Side-chain replacements in a minibinder against a lysozyme inhibitor

The target was a lysozyme inhibitor from Enterobacterales.

Target sequence: MKKALLITTLVTTALMPVVSQAFGNRDAWVSGYAQGTAEYIILGKWQSQLYLACDSYGDKPEMLIFTDESGRQVSTDSNQRIMVKIDREEAADVSETASHVGADNFAWMWDKLRTGKQVTVSGDGVKPATFTLKGAGKTLPAYKDSSCVAEFAR

Starting binder sequence: MFKSLEEAKEMLKEAYKKYPSLMIQLILFNLQNIVYNSENIEEKAEKLKKIMENYIDPKVFDKLFEFAKFLKKEGYTEEEFDEIVVATSQ

In silico complex, binder last:
Amino acid sequence: MKKALLITTLVTTALMPVVSQAFGNRDAWVSGYAQGTAEYIILGKWQSQLYLACDSYGDKPEMLIFTDESGRQVSTDSNQRIMVKIDREEAADVSETASHVGADNFAWMWDKLRTGKQVTVSGDGVKPATFTLKGAGKTLPAYKDSSCVAEFAR
Amino acid sequence: MFKSLEEAKEMLKEAYKKYPSLMIQLILFNLQNIVYNSENIEEKAEKLKKIMENYIDPKVFDKLFEFAKFLKKEGYTEEEFDEIVVATSQ
């Protein structure tokens, strides 16, 4: 007869170290603004993260950086394919916004991130990873109100 | 290349004045993982540098890489690394 080991862990809530909030949150989207750039990030399992950035001056294209669970990356400027699948919607190629198709896909993705439940990101040379969209609607502004409106989506 | 933690933190303060704070932290988190948890760190850092080349001055990237190597060499844990990075963004 195996005895079940019940460990009652006394949860002492010390002051949360700044480290647990260093560059985002696994449970919710986090926003920031610095140096003219609006930034948005969500953490996933292991090393995975999804980062969006908008240049409020309009001088730089909008940026998406995806990091997979193993720490490998793709970005909108890496000349690699980046696909997003939001819930049961068709996957969209968001690798670039320098065409009408790419800009339309990015705009669609942005507003779907605000209303969806989860996103799976995939791309060339990386493994797919999934992120929660809880709180994304509170954190990301509507695409038309963001600093990430691409030239070709105007 | 840094002589002290204070010199490294001064470089990091200058980076935060020039670039978005979450982007600097994202880069440093990835460089931390490369330096602390992998082999062939120069090759891996160079791949990350190329991804970032349109977003950050390559000379600043190199200093962030030196920062990560310096903290590892001085024996800081990954948790201490993260604390220093966030505290310096203030």
């Amino acid at each position: 007869m195996k005895k079940a080991l019940l460990i009652t862990t006394l949860v002492t809530t010390a002051l949360m170290p700044v480290v647990s909030q260093a560059f985002g949150n696994r449970d919710a989207w986090v926003s920031g603004y610095a140096q003219g750039t609006a930034e948005y990030i969500i953490l996933g399992k292991w090393q995975s993260q999804l980062y969006l950035a908008c240049d409020s001056y309009g001088d730089k294209p909008e940026m998406l950086i995806f990091t997979d669970e193993s720490g490998r990356q793709v970005s909108t400027d890496s000349n690699q394919r980046i696909m997003v699948k939001i819930d049961r919607e068709e996957a969209a190629d968001v690798s670039e916004t320098a065409s009408h198709v790419g800009a339309d896909n990015f705009a669609w993705m942005w507003d779907k991130l605000r209303t969806g439940k989860q996103v799976t990101v995939s791309g060339d040379g990386v493994k797919p990873a999934t992120f929660t969209l809880k709180g994304a609607g509170k954190t990301l502004p509507a695409y038309k109100d963001s600093s990430c409106v691409a030239e070709f989506a105007r | 290349m840094f002589k002290s933690l204070e010199e490294a933190k001064e470089m990091l303060k200058e980076a935060y004045k020039k670039y978005p704070s979450l982007m600097i932290q994202l880069i440093l988190f990835n460089l931390q993982n490369i330096v602390y948890n992998s082999e062939n760190i120069e090759e891996k850092a160079e791949k990350l540098k190329k991804i970032m080349e349109n977003y950050i001055d390559p000379k600043v990237f190199d200093k962030l890489f030196e920062f990560a190597k310096f903290l590892k060499k001085e024996g800081y844990t990954e948790e201490e690394f993260d604390e220093i990075v966030v505290a310096t963004s203030q």

All structures here were modeled, and every effect on binding was a prediction drawn from them, not a measurement.

The first trial made the replacement Tyr16→Ser in the binder's first helix, where the tyrosine's backbone hydrogen-bonded to target Gln35. The change was expected to hurt, and the starting design remained the incumbent, the best so far. The variant could not be placed reliably on the target. Since serine has the same backbone groups, the ring may have mattered for holding this part of the binder in position.

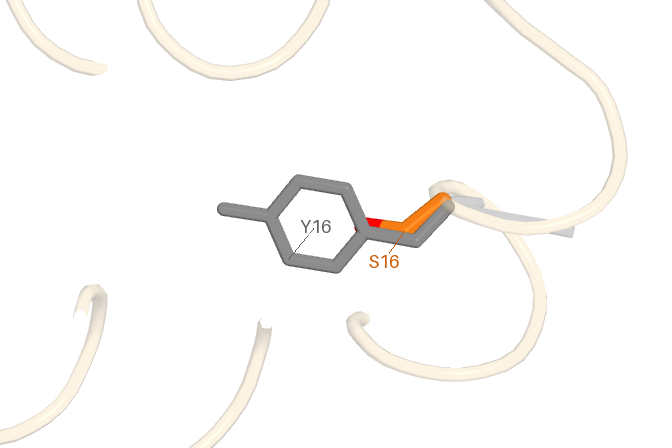
Tyr16→Ser laid onto the earlier design's pose, with the old side chain gray and the new one orange; target residues, blue in other close-ups, are too distant to appear. Only one of the repeated predictions is pictured each time, with dashes for its possible hydrogen bonds; the text counts only contacts that most of the models share.

Next came Tyr19→Arg, at a binder loop position that only grazed target Gln35. This was expected to hurt and was set aside. No dependable binding arrangement emerged. So slight a contact did not explain the result, although an aromatic ring may have supported the loop better than a flexible, charged chain.

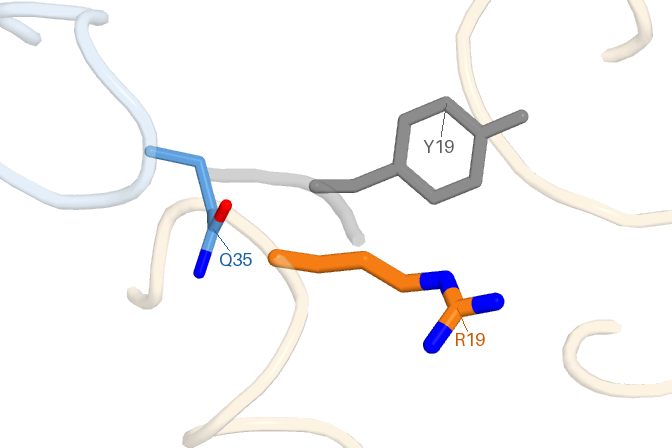
Tyr19→Arg beside target Gln35.

In the binder's second helix, Phe29→Arg replaced a ring that rested against target Phe23. The replacement was expected to help, and the variant became the incumbent. Arginine kept the Phe23 contact, reached target Leu43, and hydrogen-bonded to target Gln49 and the backbone of Trp46. Elsewhere, binder Tyr55 gained a bond to the backbone of target Thr76. Arginine probably suited this site because its hydrocarbon stem could cover nonpolar groups while its tip donated hydrogen bonds, apparently outweighing repulsion from nearby target Arg26.

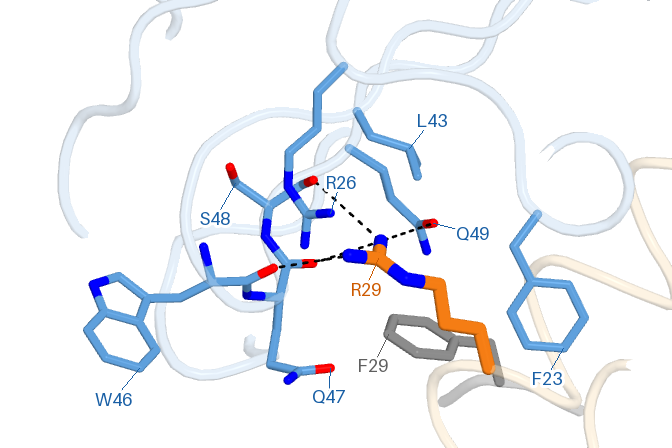
Phe29→Arg among target Phe23, Arg26, Leu43, Trp46 and Gln49.

The following trial combined Arg29→Ile with Tyr55→Phe. Binder Arg29 held the contacts just described, while Tyr55, in a loop, lay against target Met63, Ile65 and Ser75 and hydrogen-bonded to Ser75 and the Thr76 backbone. Together the replacements were expected to hurt severely, so the incumbent stayed. The model gave no trustworthy placement. Neither new side chain could form hydrogen bonds, which plausibly loosened both patches, but their shares of the loss could not be separated.

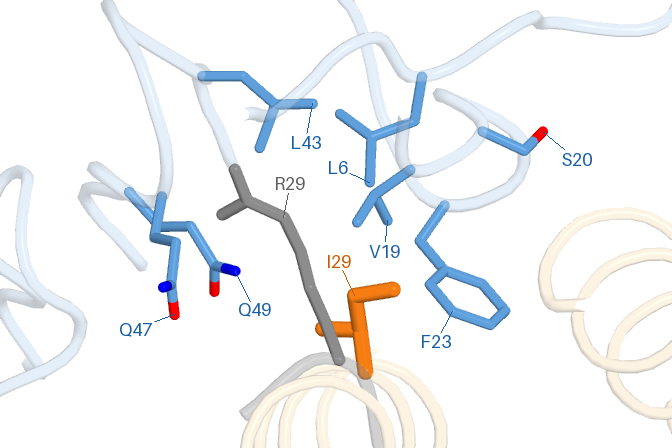
Arg29→Ile with target residues including Phe23, Leu43, Gln47 and Gln49.

Ser21→Thr was then paired with Tyr55→Arg. Binder Ser21, in the second helix, bonded through its backbone to target Glu39, and Tyr55 still occupied the patch around target Met63. This pair was expected to help greatly and was carried forward. Thr21 preserved the backbone bond. Arg55 lay against target Met63, hydrogen-bonded to the backbone of Pro61 and formed a salt bridge with Asp77, while binder Met52 also settled against Met63. Pairing a positive side chain with the target's carboxylate was a likely source of the gain, though the trial isolated neither replacement.

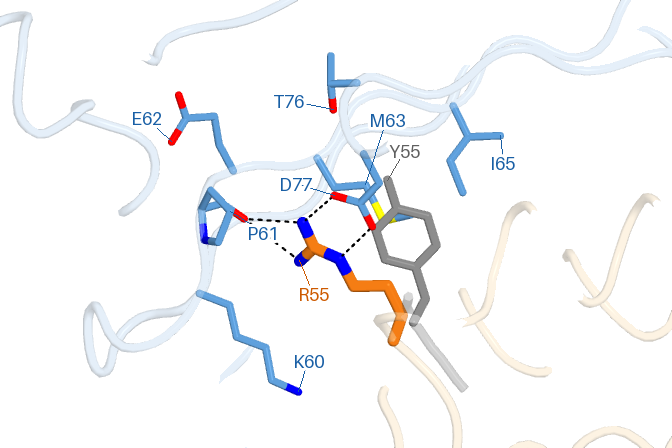
Tyr55→Arg near target Pro61, Met63, Ile65, Thr76 and Asp77.

Gln25→Glu introduced a negative charge where the binder's second helix met target Phe23. No appreciable change in binding was expected, and the incumbent was kept. Glutamate touched the same ring, although binder Val86 lost its contact with it. The similar shapes of glutamine and glutamate probably counted for more here than their difference in charge.

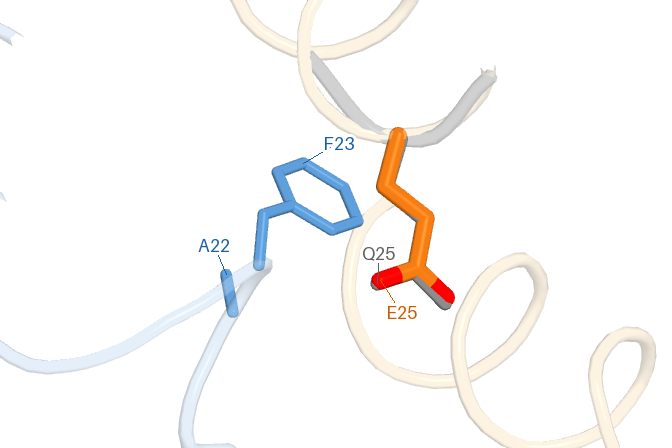
Gln25→Glu beside target Ala22 and Phe23.

Another trial joined Lys17→Tyr, in the binder's first helix, with Asp82→Leu, in its fifth. The lysine's backbone bonded to target Gln35, and the aspartate leaned on target Phe23. The combination was expected neither to help nor to hurt, and it was not retained. Both new residues kept those contacts. Binder Arg29 gained contact with target Gln47 and bonds to the Trp46 and Gln47 backbones (the Trp46 bond came and went between models), while binder Tyr16 lost its bond to Gln35. These shifts may have offset one another.

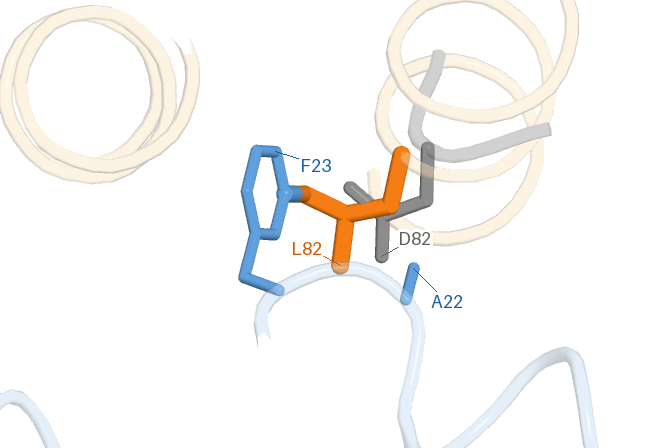
Asp82→Leu next to target Ala22 and Phe23.

Thr21→Ile and Ile51→Leu were tried together. Binder Thr21 made the backbone bond to target Glu39, and Ile51, in the third helix, only brushed target Met63, Gln73, Ser75, Asp77 and Gln80. Predicted binding stayed about level, leaving the incumbent in place. Ile21 kept the bond and reached target Ala34, while Leu51 fitted against target Gln73, Val74 and Ser75. The added contact brought no evident benefit, perhaps because much of that surface was polar.

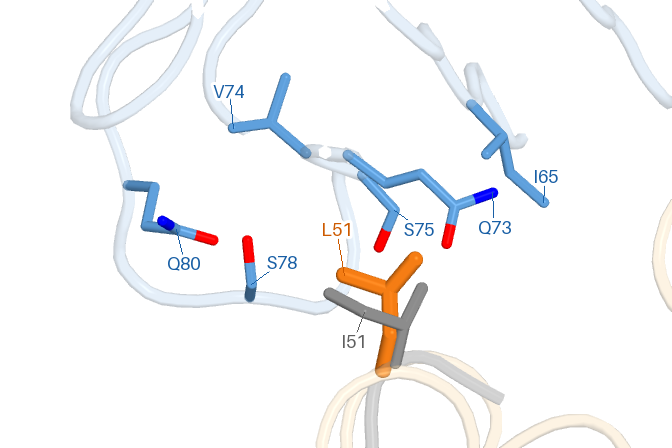
Ile51→Leu with target Ile65, Gln73, Val74, Ser75, Ser78 and Gln80.

Ile51→Leu appeared again, now with Tyr19→Phe. Both original binder residues made only glancing contacts, the isoleucine around target Gln73 and the tyrosine with target Gln35. The pair was expected to make little difference, and neither was adopted. Leu51 again met target Gln73, Val74 and Ser75, and Phe19 remained at the fringe of Gln35. Set beside the earlier arginine variant, this suggested that the ring at binder position 19 mattered more than its hydroxyl.

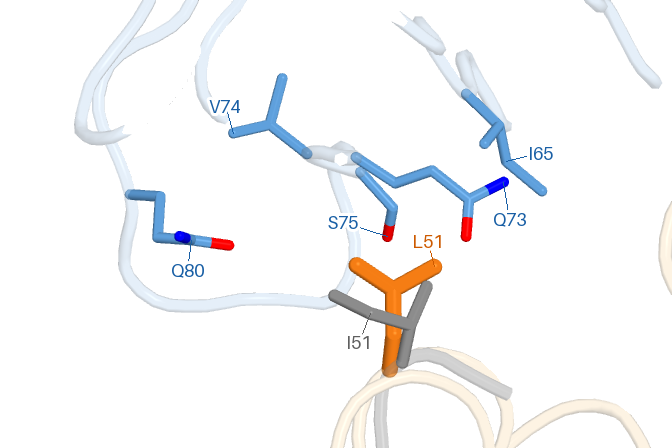
Ile51→Leu alongside target Ile65, Gln73, Val74, Ser75 and Gln80.

The next trial made Leu48→Phe and Arg55→Tyr. Leu48, in the binder's third helix, scarcely reached target Gln73, whereas Arg55 engaged target Pro61, Met63 and Asp77. These replacements were expected to hurt and were dropped. Phe48 rested on Gln73, and Tyr55 covered target Met63, Ile65, Ser75 and Asp77 without the salt bridge or the bond to Pro61. Binder Met52 lost contact with Met63, and at target Phe23 binder Phe81 gained contact as Val86 lost it. Losing arginine's polar interactions was the simplest explanation, though Phe48 may also have contributed.

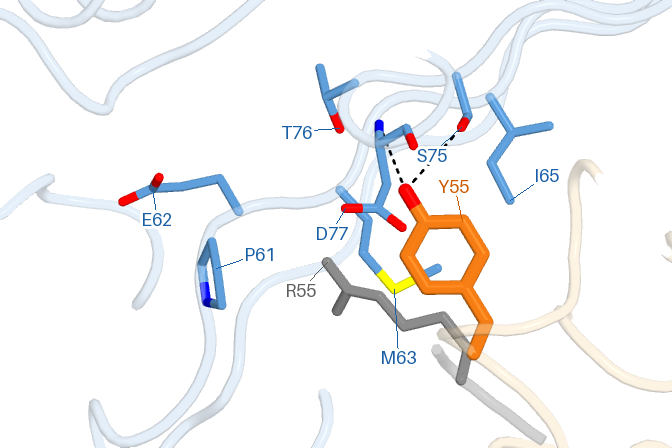
Arg55→Tyr among target Pro61, Met63, Ile65, Ser75 and Asp77.

Gln25→Trp and Val85→Met altered residues of the binder's second and fifth helices that both touched target Phe23. The incumbent survived, as the pair was expected to hurt. Both new side chains still met Phe23, and tryptophan also reached target Ala22, but binder Met23 lost its contact with target Tyr51. Extra bulk around the phenylalanine may have shifted the second helix on the target.

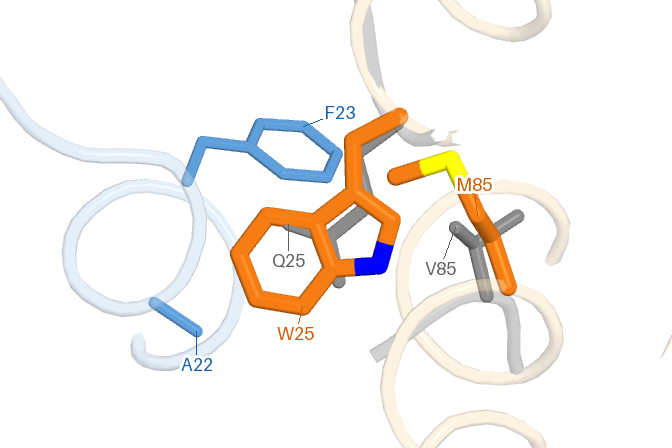
Gln25→Trp and Val85→Met around target Ala22 and Phe23.

Tyr16→Gln was combined with Thr21→His, at binder positions whose backbones bonded to target Gln35 and Glu39, respectively. The changes were expected to hurt, and the incumbent stood. Both bonds persisted, His21 touched target Ala34, and binder Leu26 reached target Ile41, while binder Val86 parted from target Phe23. These contacts did not clearly explain the decline. A supporting role for the Tyr16 ring would fit both this and the serine variant, but the histidine could not be excluded as a cause.

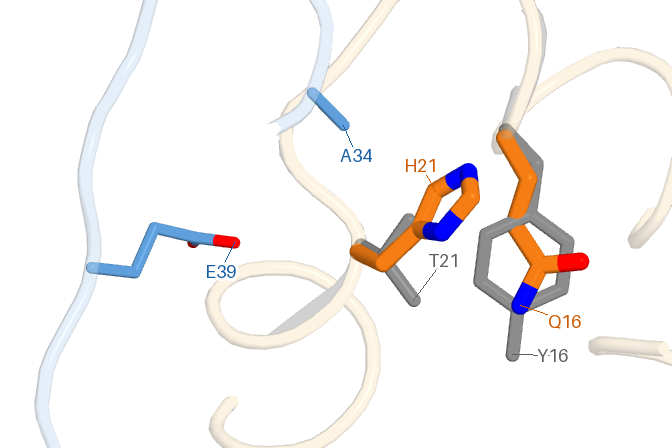
Thr21→His and Tyr16→Gln with target Ala34 and Glu39.

Asn54→Lys came together with Asp82→Ala. In the incumbent, loop residue Asn54 made only marginal contact with target Asp77, and Asp82 lay against target Phe23. The replacements were expected to help, and both entered the new incumbent. Lys54 lay along Asp77 and hydrogen-bonded to its backbone, and Ala82 kept the Phe23 contact. Binder Arg29 also gained contact with target Gln47 and bonds to the Trp46 and Gln47 backbones, although the same gains had accompanied a neutral result earlier. A positive charge near Asp77, the removal of a carboxylate beside Phe23, or both could have been responsible.

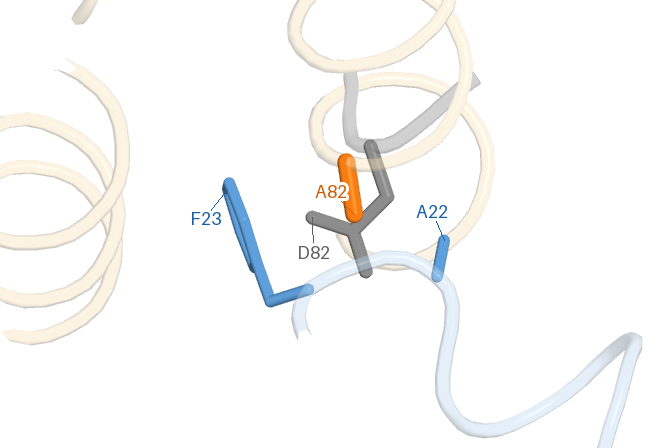
Asp82→Ala beside target Ala22 and Phe23.

Lys17→Asp reversed the charge of a first-helix binder residue whose backbone bonded to target Gln35. Its expected effect was negligible, and lysine was retained. The bond survived, while binder Val86 lost contact with target Phe23. As with tyrosine at this position, the tolerance probably reflected an interaction made by the main chain.

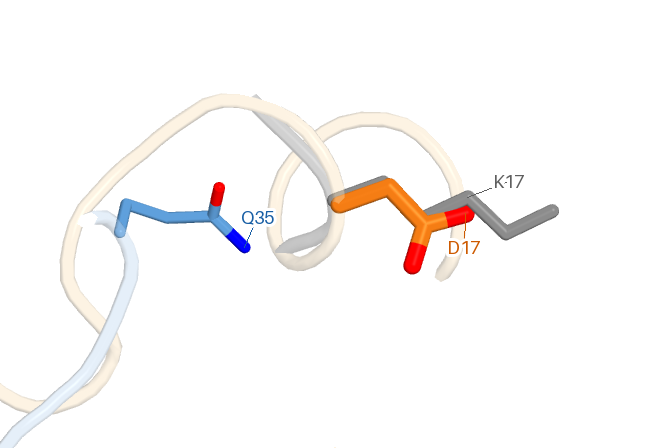
Lys17→Asp near target Gln35.

Gln32→Ala shortened a side chain in the binder's second helix that only skimmed target Phe23. Binding was expected to remain much the same, and the incumbent was unchanged. Alanine made no consistent contact with the target, suggesting that the glutamine had contributed little.

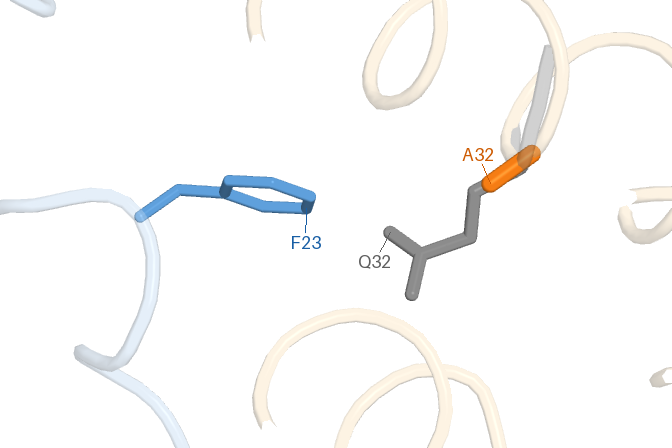
Gln32→Ala with target Phe23.

The best design overall carried Ser21→Thr, Phe29→Arg, Asn54→Lys, Tyr55→Arg and Asp82→Ala. Relative to the start, this set was expected to help greatly, and its interface was modeled with confidence.

Best binder sequence: MFKSLEEAKEMLKEAYKKYPTLMIQLILRNLQNIVYNSENIEEKAEKLKKIMEKRIDPKVFDKLFEFAKFLKKEGYTEEEFAEIVVATSQ

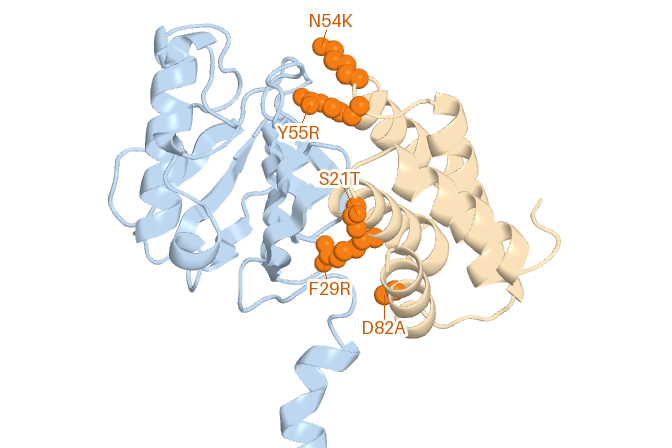
The whole final complex, with the target pale blue, the binder pale orange and the side chains that differ from the start as orange spheres.

Taken together, the predictions favored long, positively charged side chains where the target offered nonpolar surface beside hydrogen-bond acceptors. Arginine at binder position 29, the only gain isolated by a single replacement, spanned target Phe23 and Leu43 and bonded to Trp46, Gln47 and Gln49. Arginine at 55 and lysine at 54 appeared to suit the target region around Met63 and Asp77, though each was tested only alongside another change.

The favored design also attached its backbone to target Gln35 through positions 16 and 17, and to target Glu39 through positions 21 to 23, while binder Leu26 covered target Gln49, Tyr51 and Ile65. Aromatic rings at binder positions 16 and 19 seemed worth preserving, whereas 17 and 32 tolerated the replacements tried. Around target Phe23, the predictions favored modest side chains at binder positions 25, 82 and 85, next to Phe81 and Val86. They argued against enlarging 25 and 85 together, against stripping the hydrogen-bonding groups from 29 and 55, and against assuming that more contact alone would help.